User: What surface does this nanobody cover on endoribonuclease YbeY from the Microgenomates group?

Target: MLKLFINTESRYPVTRSLISTAIENTLEERKMKGDIEVSVSIVGDRKMRELNKKYRNIDDTTDVLSFPLEDPSDARPFVDAPDNVMRLGDIVVSYPQAIEEATEENKLVDQKINELVEHGLLHLLGYHHD

Starting nanobody: QVQLQESGGGLVQPGGSLRLSCAASGSDAFIISMGWYRQPPGKQREWVATITVMNYIRYADSVKGRFAISRDNAKNTVYLQMNDLKPEDTAVYYCNARARGSKSWGQGTQVTVSS

This is the structural model for those sequences.
């Protein structure tokens, strides 16, 4: 089961059901099973630039970032939470960048946000786009 | 590698409160999330709470409403405020931090809730 947490502001309207469907479809296509949690944050360019500088050392905004909670190189000996929930991590989308890209591509902003969320989700899962 | 130091454990009566602290130090690793786990006597370690870089906060059902996790942005420190403590909260409490390329654990701090 998917537990989706969305953090946004009133000036950045999104449609939860569309984001949830996009995530569920991507998880289903990748044959992910079980209870899965993911967080989606919709931010402005100032916050995105801050995150991008801090985590990628790039002093510029971007359209999507993802922060995975699982690291395959982790050799930790302790057992994780016993509730058997797969917590994938955070997906962060810039609303201004989504508007700009949607305009350039003649798409609805909701459609572009879903594409960016899917892209961020694939990065959380360890996949790369060609 | 991030180094973690817990503090604030101790002996407290049922209904009491404690505040645990976990200071992260060491290399320049960027921290994606910090959290708390606990290991009760004779039991497996269990998750207690997590706070992510985006301030996404989750609690285990057994502590929801009684415990509060928070983070000091300036000090790379996470806190666990534990209120209305019960004997079943007795455990060694471990801090963890997830950073790019690593997961680190502290040594633990003992919390004992007893009359």
């Amino acid at each position: 089961m998917l537990k989706l947490f969305i953090n946004t502001e009133s000036r950045y309207p999104v449609t939860r059901s569309l984001i949830s469907t996009a995530i569920e479809n991507t998880l289903e296509e990748r044959k992910m099973k079980g209870d899965i949690e993911v967080s989606v944050s919709i931010v402005g360019d100032r916050k995105m630039r801050e995150l991008n500088k801090k985590y990628r050392n790039i002093d510029d905004t971007t359209d999507v970032l993802s922060f995975p909670l699982e690291d395959p190189s982790d050799a930790r000996p302790f057992v994780d939470a016993p509730d058997n929930v797969m917590r994938l991590g955070d997906i962060v989308v810039s609303y201004p960048q989504a508007i700009e890209e949607a305009t350039e591509e003649n798409k609805l902003v909701d459609q572009k946000i879903n594409e960016l969320v899917e892209h961020g989700l694939l990065h959380l899962l360890g996949y790369h786009h060609d | 590698q991030v180094q973690l130091q817990e503090s604030g454990g101790g002996l407290v009566q049922p209904g009491g409160s404690l505040r645990l602290s976990c200071a992260a130090s060491g290399s320049d690793a960027f921290i994606i999330s910090m959290g708390w786990y606990r290991q009760p006597p004779g039991k497996q370690r269990e998750w207690v709470a997590t706070i992510t870089v985006m301030n996404y906060i989750r609690y285990a059902d057994s502590v929801k409403g009684r415990f509060a996790i928070s983070r000091d942005n300036a000090k790379n420190t996470v806190y666990l405020q534990m209120n209305d403590l019960k004997p079943e909260d007795t455990a060694v409490y471990y801090c963890n931090a997830r950073a790019r390329g690593s997961k680190s654990w502290g040594q633990g701090t003992q919390v004992t809730v007893s009359s």

Reply: It covers exposed strands, part of a helix and a long loop, mixing aromatic and acidic side chains. All structures and binding outcomes here are computed, not measured. Numbering is sequential along each chain, without an antibody scheme. Each mutant is made from and compared with the parent sequence, the best nanobody so far.

User: What do Val53Ala and Tyr56Ile do in CDR2?

Reply: Predicted affinity decreases. In the parent, Val53 rests against target Phe67, while Tyr56 contacts target Phe5 and Ser39 and hydrogen-bonds to Glu37. Alanine offers less surface and isoleucine lacks a hydroxyl, but the mutant has no reliable pose to confirm either explanation.

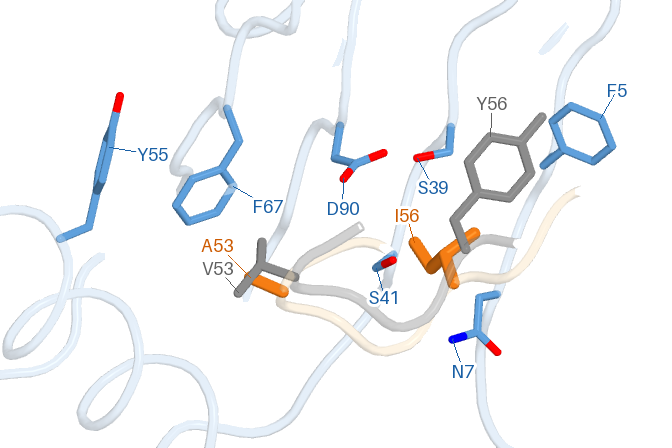
Val53Ala and Tyr56Ile, with old side chains gray, new ones orange and target residues, including Phe5 and Phe67, blue. Throughout, dashed lines are the polar contacts of just the one model drawn; some don't hold up in repeat predictions, and the text doesn't count them.

User: And Arg58Lys with Gly101Thr?

Reply: This is expected to be a weaker binder. Binder Arg58 touches target Phe5 and forms a salt bridge with Glu37; binder Gly101 has no steady partner. Lysine preserves the charge, and the uncertain placement leaves the decline unexplained.

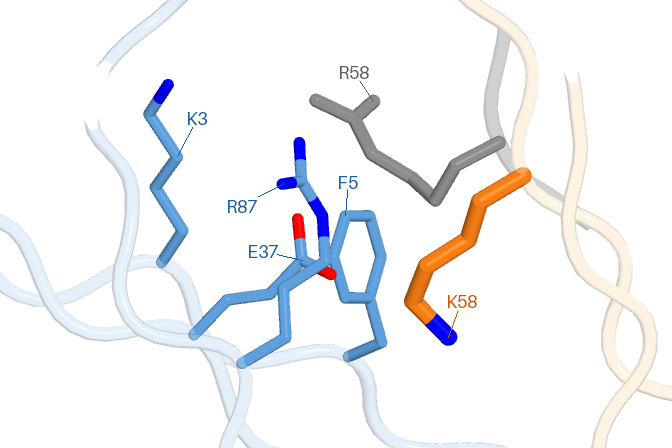
Arg58Lys beside target Phe5, Glu37 and Arg87.

User: What about Val53Leu, Tyr56His and Lys103Glu?

Reply: Predicted affinity decreases sharply, and no dependable pose emerges. Binder Lys103 pairs with target Asp74, so reversing its charge could cause repulsion, though the CDR2 mutations may also contribute.

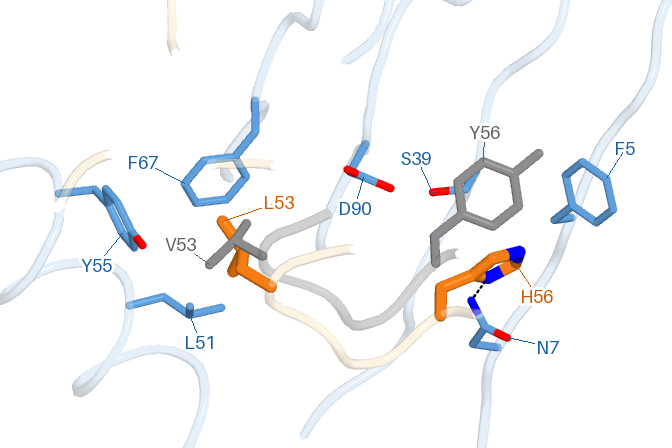
Val53Leu and Tyr56His near target Phe5, Ser39 and Phe67.

User: Val53Met with Tyr56Leu?

Reply: A much weaker binder is expected. Methionine may crowd target Phe67, and leucine cannot reproduce tyrosine's hydrogen bond, but their contacts are unresolved.

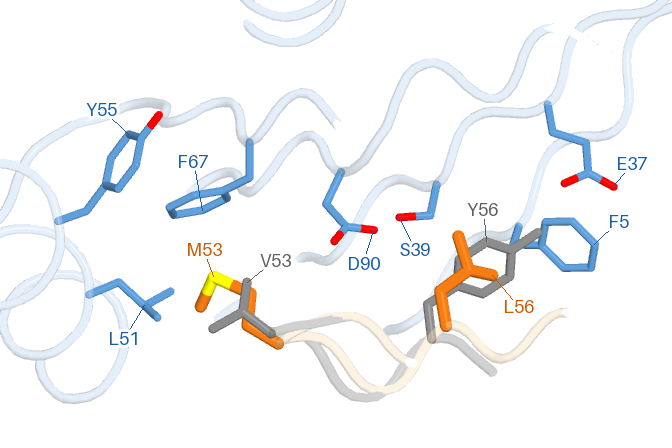
Val53Met and Tyr56Leu with target Phe5, Glu37 and Phe67.

User: How do Phe30Met, Arg98Phe and Lys103His fare?

Reply: Predicted affinity decreases greatly. Binder Phe30 lies against target Lys54, Tyr55 and Phe67, while binder Arg98 and Lys103 pair with target Glu70 and Asp74. The new pose is uncertain, but removing positive charges beside this acidic loop is plausibly costly.

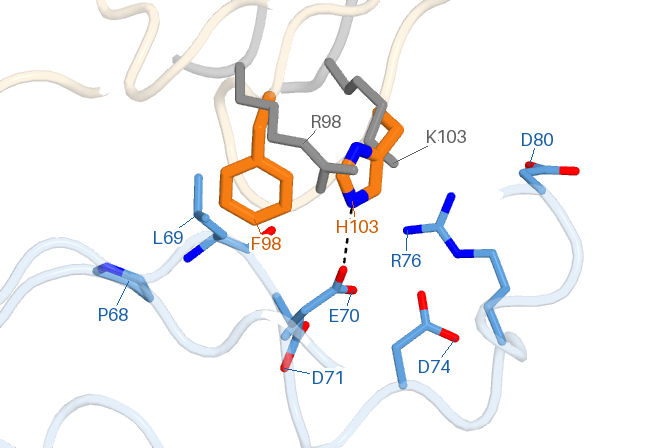
Arg98Phe and Lys103His near target Leu69, Glu70 and Asp74.

User: Phe30Leu with Tyr56Leu?

Reply: Predicted affinity decreases. Binder Leu30 keeps target Lys54 and Tyr55 but loses Phe67. Binder Leu56 gives up target Phe5 and Glu37, only grazing Ser39 and Asp90. Either loss could matter.

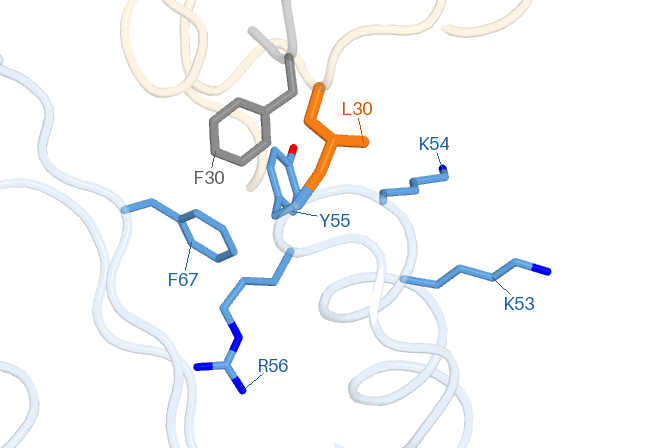
Phe30Leu beside target Lys54, Tyr55 and Phe67.

User: What happens with Ile31Leu and Val53Thr?

Reply: The mutant is expected to be a far weaker binder, and its placement is unclear. Binder Ile31 has no consistent contact. Threonine resembles valine in shape, but its hydroxyl may suit target Phe67 poorly.

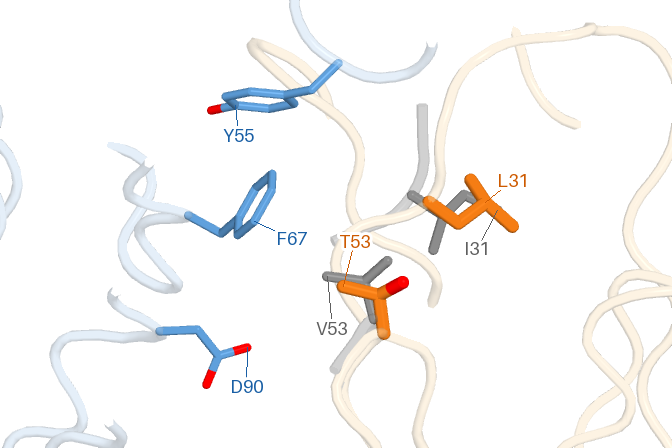
Ile31Leu and Val53Thr with target Tyr55, Phe67 and Asp90.

User: Phe30Ile and Ser102Arg?

Reply: Predicted affinity decreases steeply. Branched isoleucine may fit target Tyr55 and Phe67 less well than a flat ring, while arginine adds bulk where binder Ser102 has no regular partner. No trustworthy pose distinguishes these possibilities.

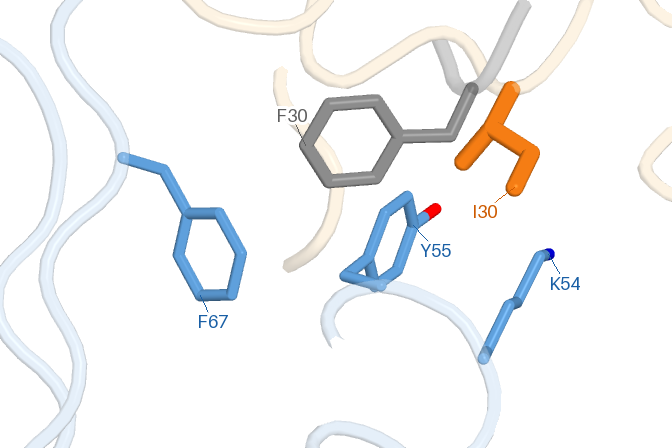
Phe30Ile beside target Lys54, Tyr55 and Phe67.

User: How about Tyr56Arg with Arg58Asn?

Reply: Predicted affinity is about the same, so the parent sequence stays. Binder Arg56 still touches target Phe5, while binder Asn58 hydrogen-bonds to target Glu37 and contacts Arg87. Less repulsion from target Arg87 may offset the lost salt bridge and lost packing by binder Trp47 and Thr52.

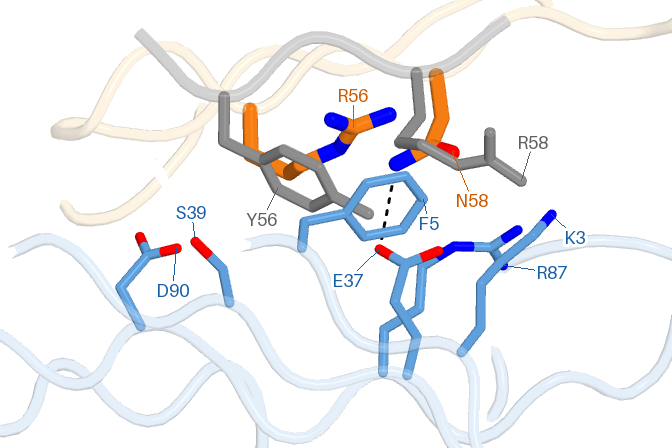
Tyr56Arg and Arg58Asn near target Phe5, Glu37 and Arg87.

User: Phe30His with Gly101Asn?

Reply: A much weaker binder is predicted, without a settled pose. Histidine may be too polar for target Tyr55 and Phe67, or replacing glycine may restrict CDR3.

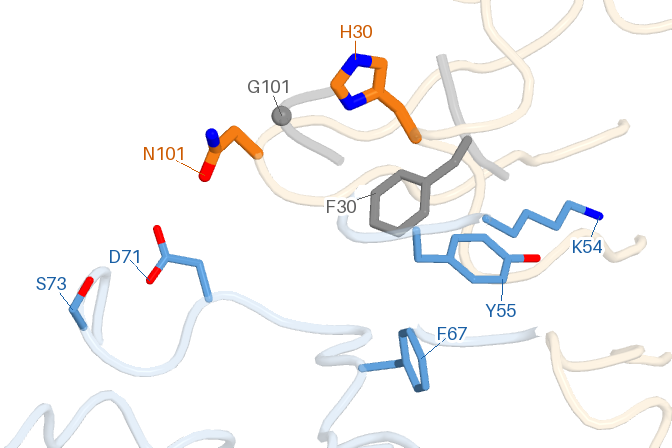
Phe30His and Gly101Asn with target Tyr55, Phe67 and Asp71.

User: What of Ile31Glu, Ser33Asp and Ser102Ala?

Reply: Predicted affinity decreases greatly. Of these binder positions, only Ser33 even brushes the target, at Leu69. Added negative charge may be unwelcome on this partly acidic surface, though the new contacts are unknown.

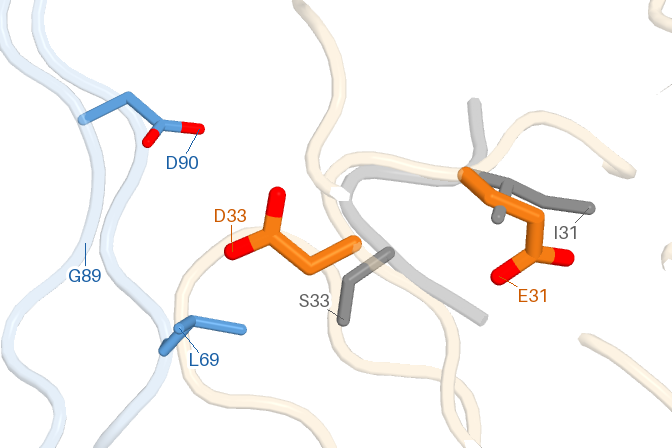
Ile31Glu and Ser33Asp with target Leu69, Gly89 and Asp90.

User: Ile31Met with Val53Phe?

Reply: This is expected to be a far weaker binder. A ring may not fit where valine meets target Phe67, but the pose is unreliable and methionine's effect cannot be separated.

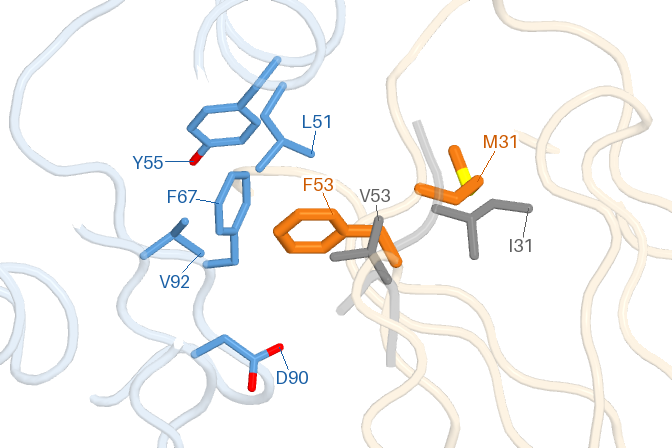
Ile31Met and Val53Phe near target Leu51, Tyr55 and Phe67.

User: Tyr56Leu, Ala99Arg and Ser102Ile?

Reply: Predicted affinity decreases, with no clear placement. Leucine again removes the hydroxyl that bonds to target Glu37. Neither CDR3 position has a steady contact in the parent, so their part is unclear.

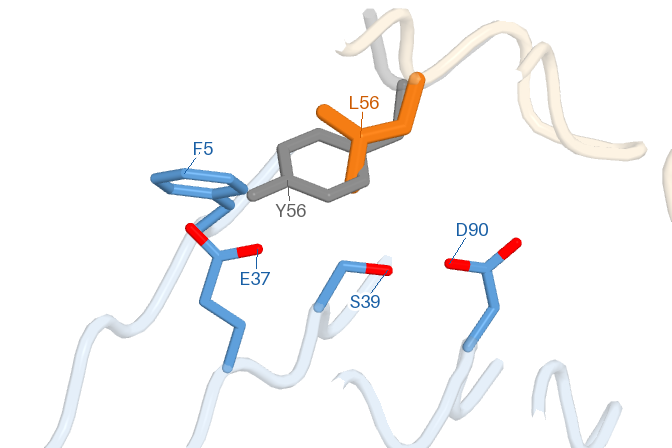
Tyr56Leu beside target Phe5, Glu37 and Ser39.

User: And Phe30Leu, Tyr56Gly and Arg58Ser?

Reply: Predicted affinity is essentially unchanged, and the parent stays. Here binder Leu30 retains target Lys54, Tyr55 and Phe67. Binder Gly56 loses tyrosine's contacts, while binder Ser58 hydrogen-bonds to target Glu37 and touches Arg87. Neither ring seems indispensable, perhaps because serine compensates.

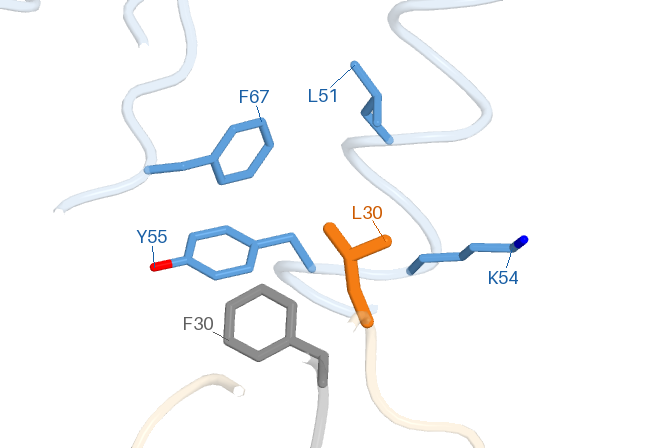
Phe30Leu with target Leu51, Lys54, Tyr55 and Phe67.

User: Val53Tyr, Arg98Asn and Ser102Asn?

Reply: There is a large decrease in predicted affinity. Tyrosine may crowd target Phe67, and binder Asn98 cannot keep arginine's salt bridge to target Glu70. Both are inferences, as the complex is poorly defined.

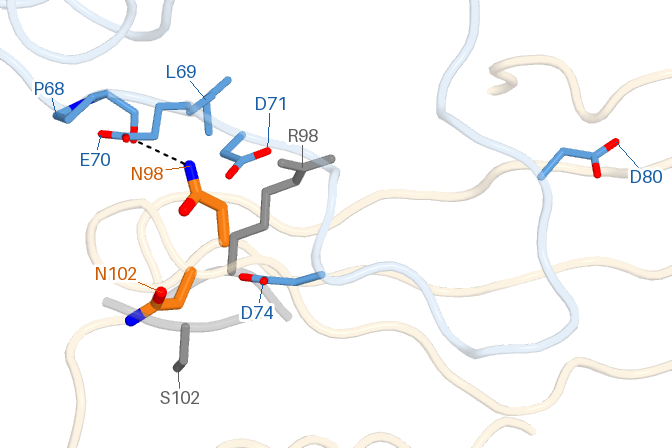
Arg98Asn and Ser102Asn near target Leu69, Glu70 and Asp74.

User: What do Met34Thr, Tyr56Phe and Arg98Lys do?

Reply: Predicted affinity increases, and this mutant becomes the parent sequence. Binder Phe56 loses the hydrogen bond to target Glu37 but keeps Phe5 and Ser39 and adds Asn7. Binder Arg58 now also packs against target Glu37. Binder Lys98 retains packing and a backbone hydrogen bond with target Leu69, without the Glu70 salt bridge. Binder position 34 has no steady contact before or after. Better packing may outweigh the polar losses, but no mutation is isolated.

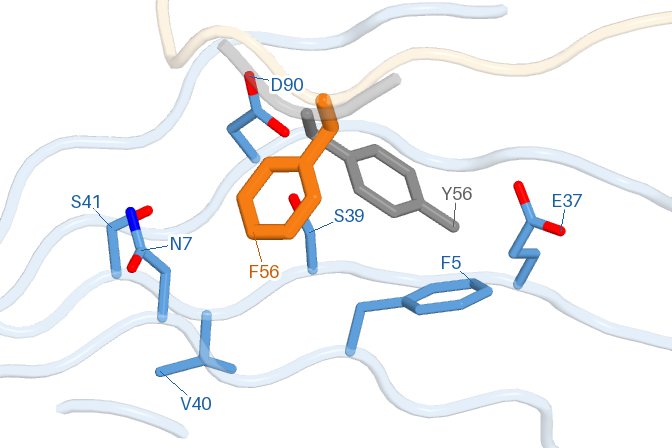
Tyr56Phe beside target Phe5, Asn7, Glu37 and Ser39.

User: Ser33Ala with Phe56Arg?

Reply: This is expected to be a much stronger binder, and both mutations carry forward. Where serine only grazes target Leu69, binder Ala33 sits against target Phe78, which binder Thr50 now touches too. Binder Arg56 keeps target Phe5 and trades Asn7 and Ser39 for a salt bridge with Glu37. A methyl group suits an aromatic ring and arginine suits an acid, so either may help, although binder Lys98 loses its hydrogen bond to the target backbone.

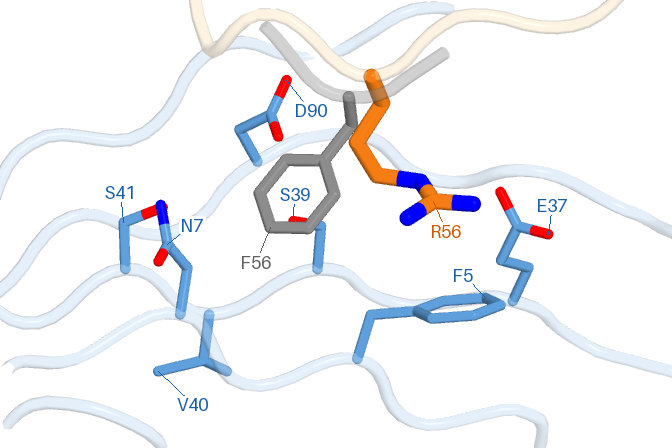
Phe56Arg beside target Phe5, Glu37 and Ser39.

User: Thr52Arg with Asn55Gly?

Reply: Predicted affinity increases, and both join the parent sequence. Binder Thr52 scarcely reaches target Asp90, whereas Arg52 forms salt bridges with target Glu37 and Asp90 and hydrogen-bonds to Ser39 and the Gly89 backbone. Binder Arg58 loses its bridge to target Glu37, and binder Lys103 gains one to target Glu70. Arginine's reach is a plausible explanation, but binder Gly55, though without steady contacts, could help the loop turn.

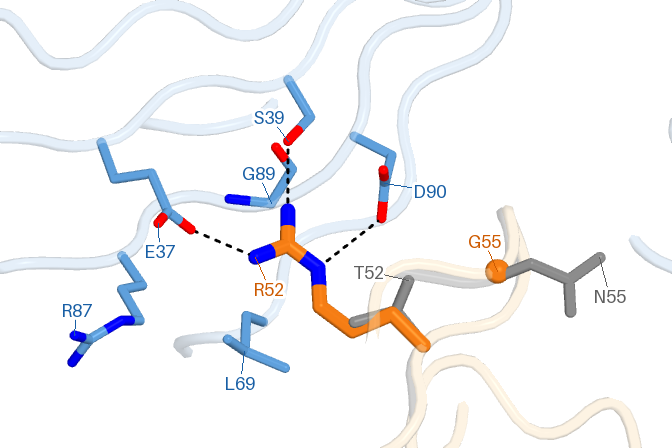
Thr52Arg and Asn55Gly with target Glu37, Ser39, Gly89 and Asp90.

User: Which design is best overall, and what does this target want?

Reply: The best carries Ser33Ala, Met34Thr, Thr52Arg, Asn55Gly, Tyr56Arg and Arg98Lys, and is expected to be a much stronger binder than the starting nanobody.

Best sequence: QVQLQESGGGLVQPGGSLRLSCAASGSDAFIIATGWYRQPPGKQREWVATIRVMGRIRYADSVKGRFAISRDNAKNTVYLQMNDLKPEDTAVYYCNAKARGSKSWGQGTQVTVSS

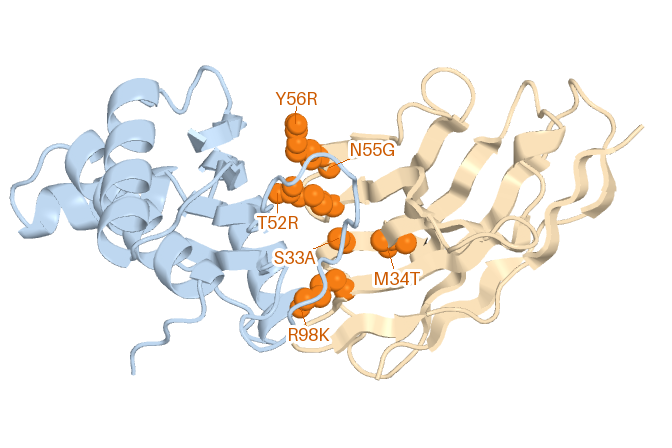
The whole complex, with the target pale blue, the binder pale orange and the mutated side chains as orange spheres.

The predictions favor nonpolar contact with the target's aromatic rings: binder Phe30, Ile32 and Val53 against target Phe67, and small Ala33 and Thr50 against target Phe78. Binder Met54 covers target Leu51 and Val92, while framework Tyr37 and Trp47 hold the target loop around Asp80.

They also favor long, positive side chains facing acids: binder Arg52 at target Glu37 and Asp90, Arg58 at target Asp83, and Lys103 at target Glu70 and Asp74. Binder Arg56 and Lys98 mainly supply packing in this design, against target Phe5 and the loop around Leu69 respectively.

The predictions disfavor replacing binder Val53, removing the positive charge at 98 or 103, and adding acids at 31 and 33. At binder position 30 they favor keeping phenylalanine, with leucine tolerated in one combination. Because every mutant combines mutations, these preferences remain inferences.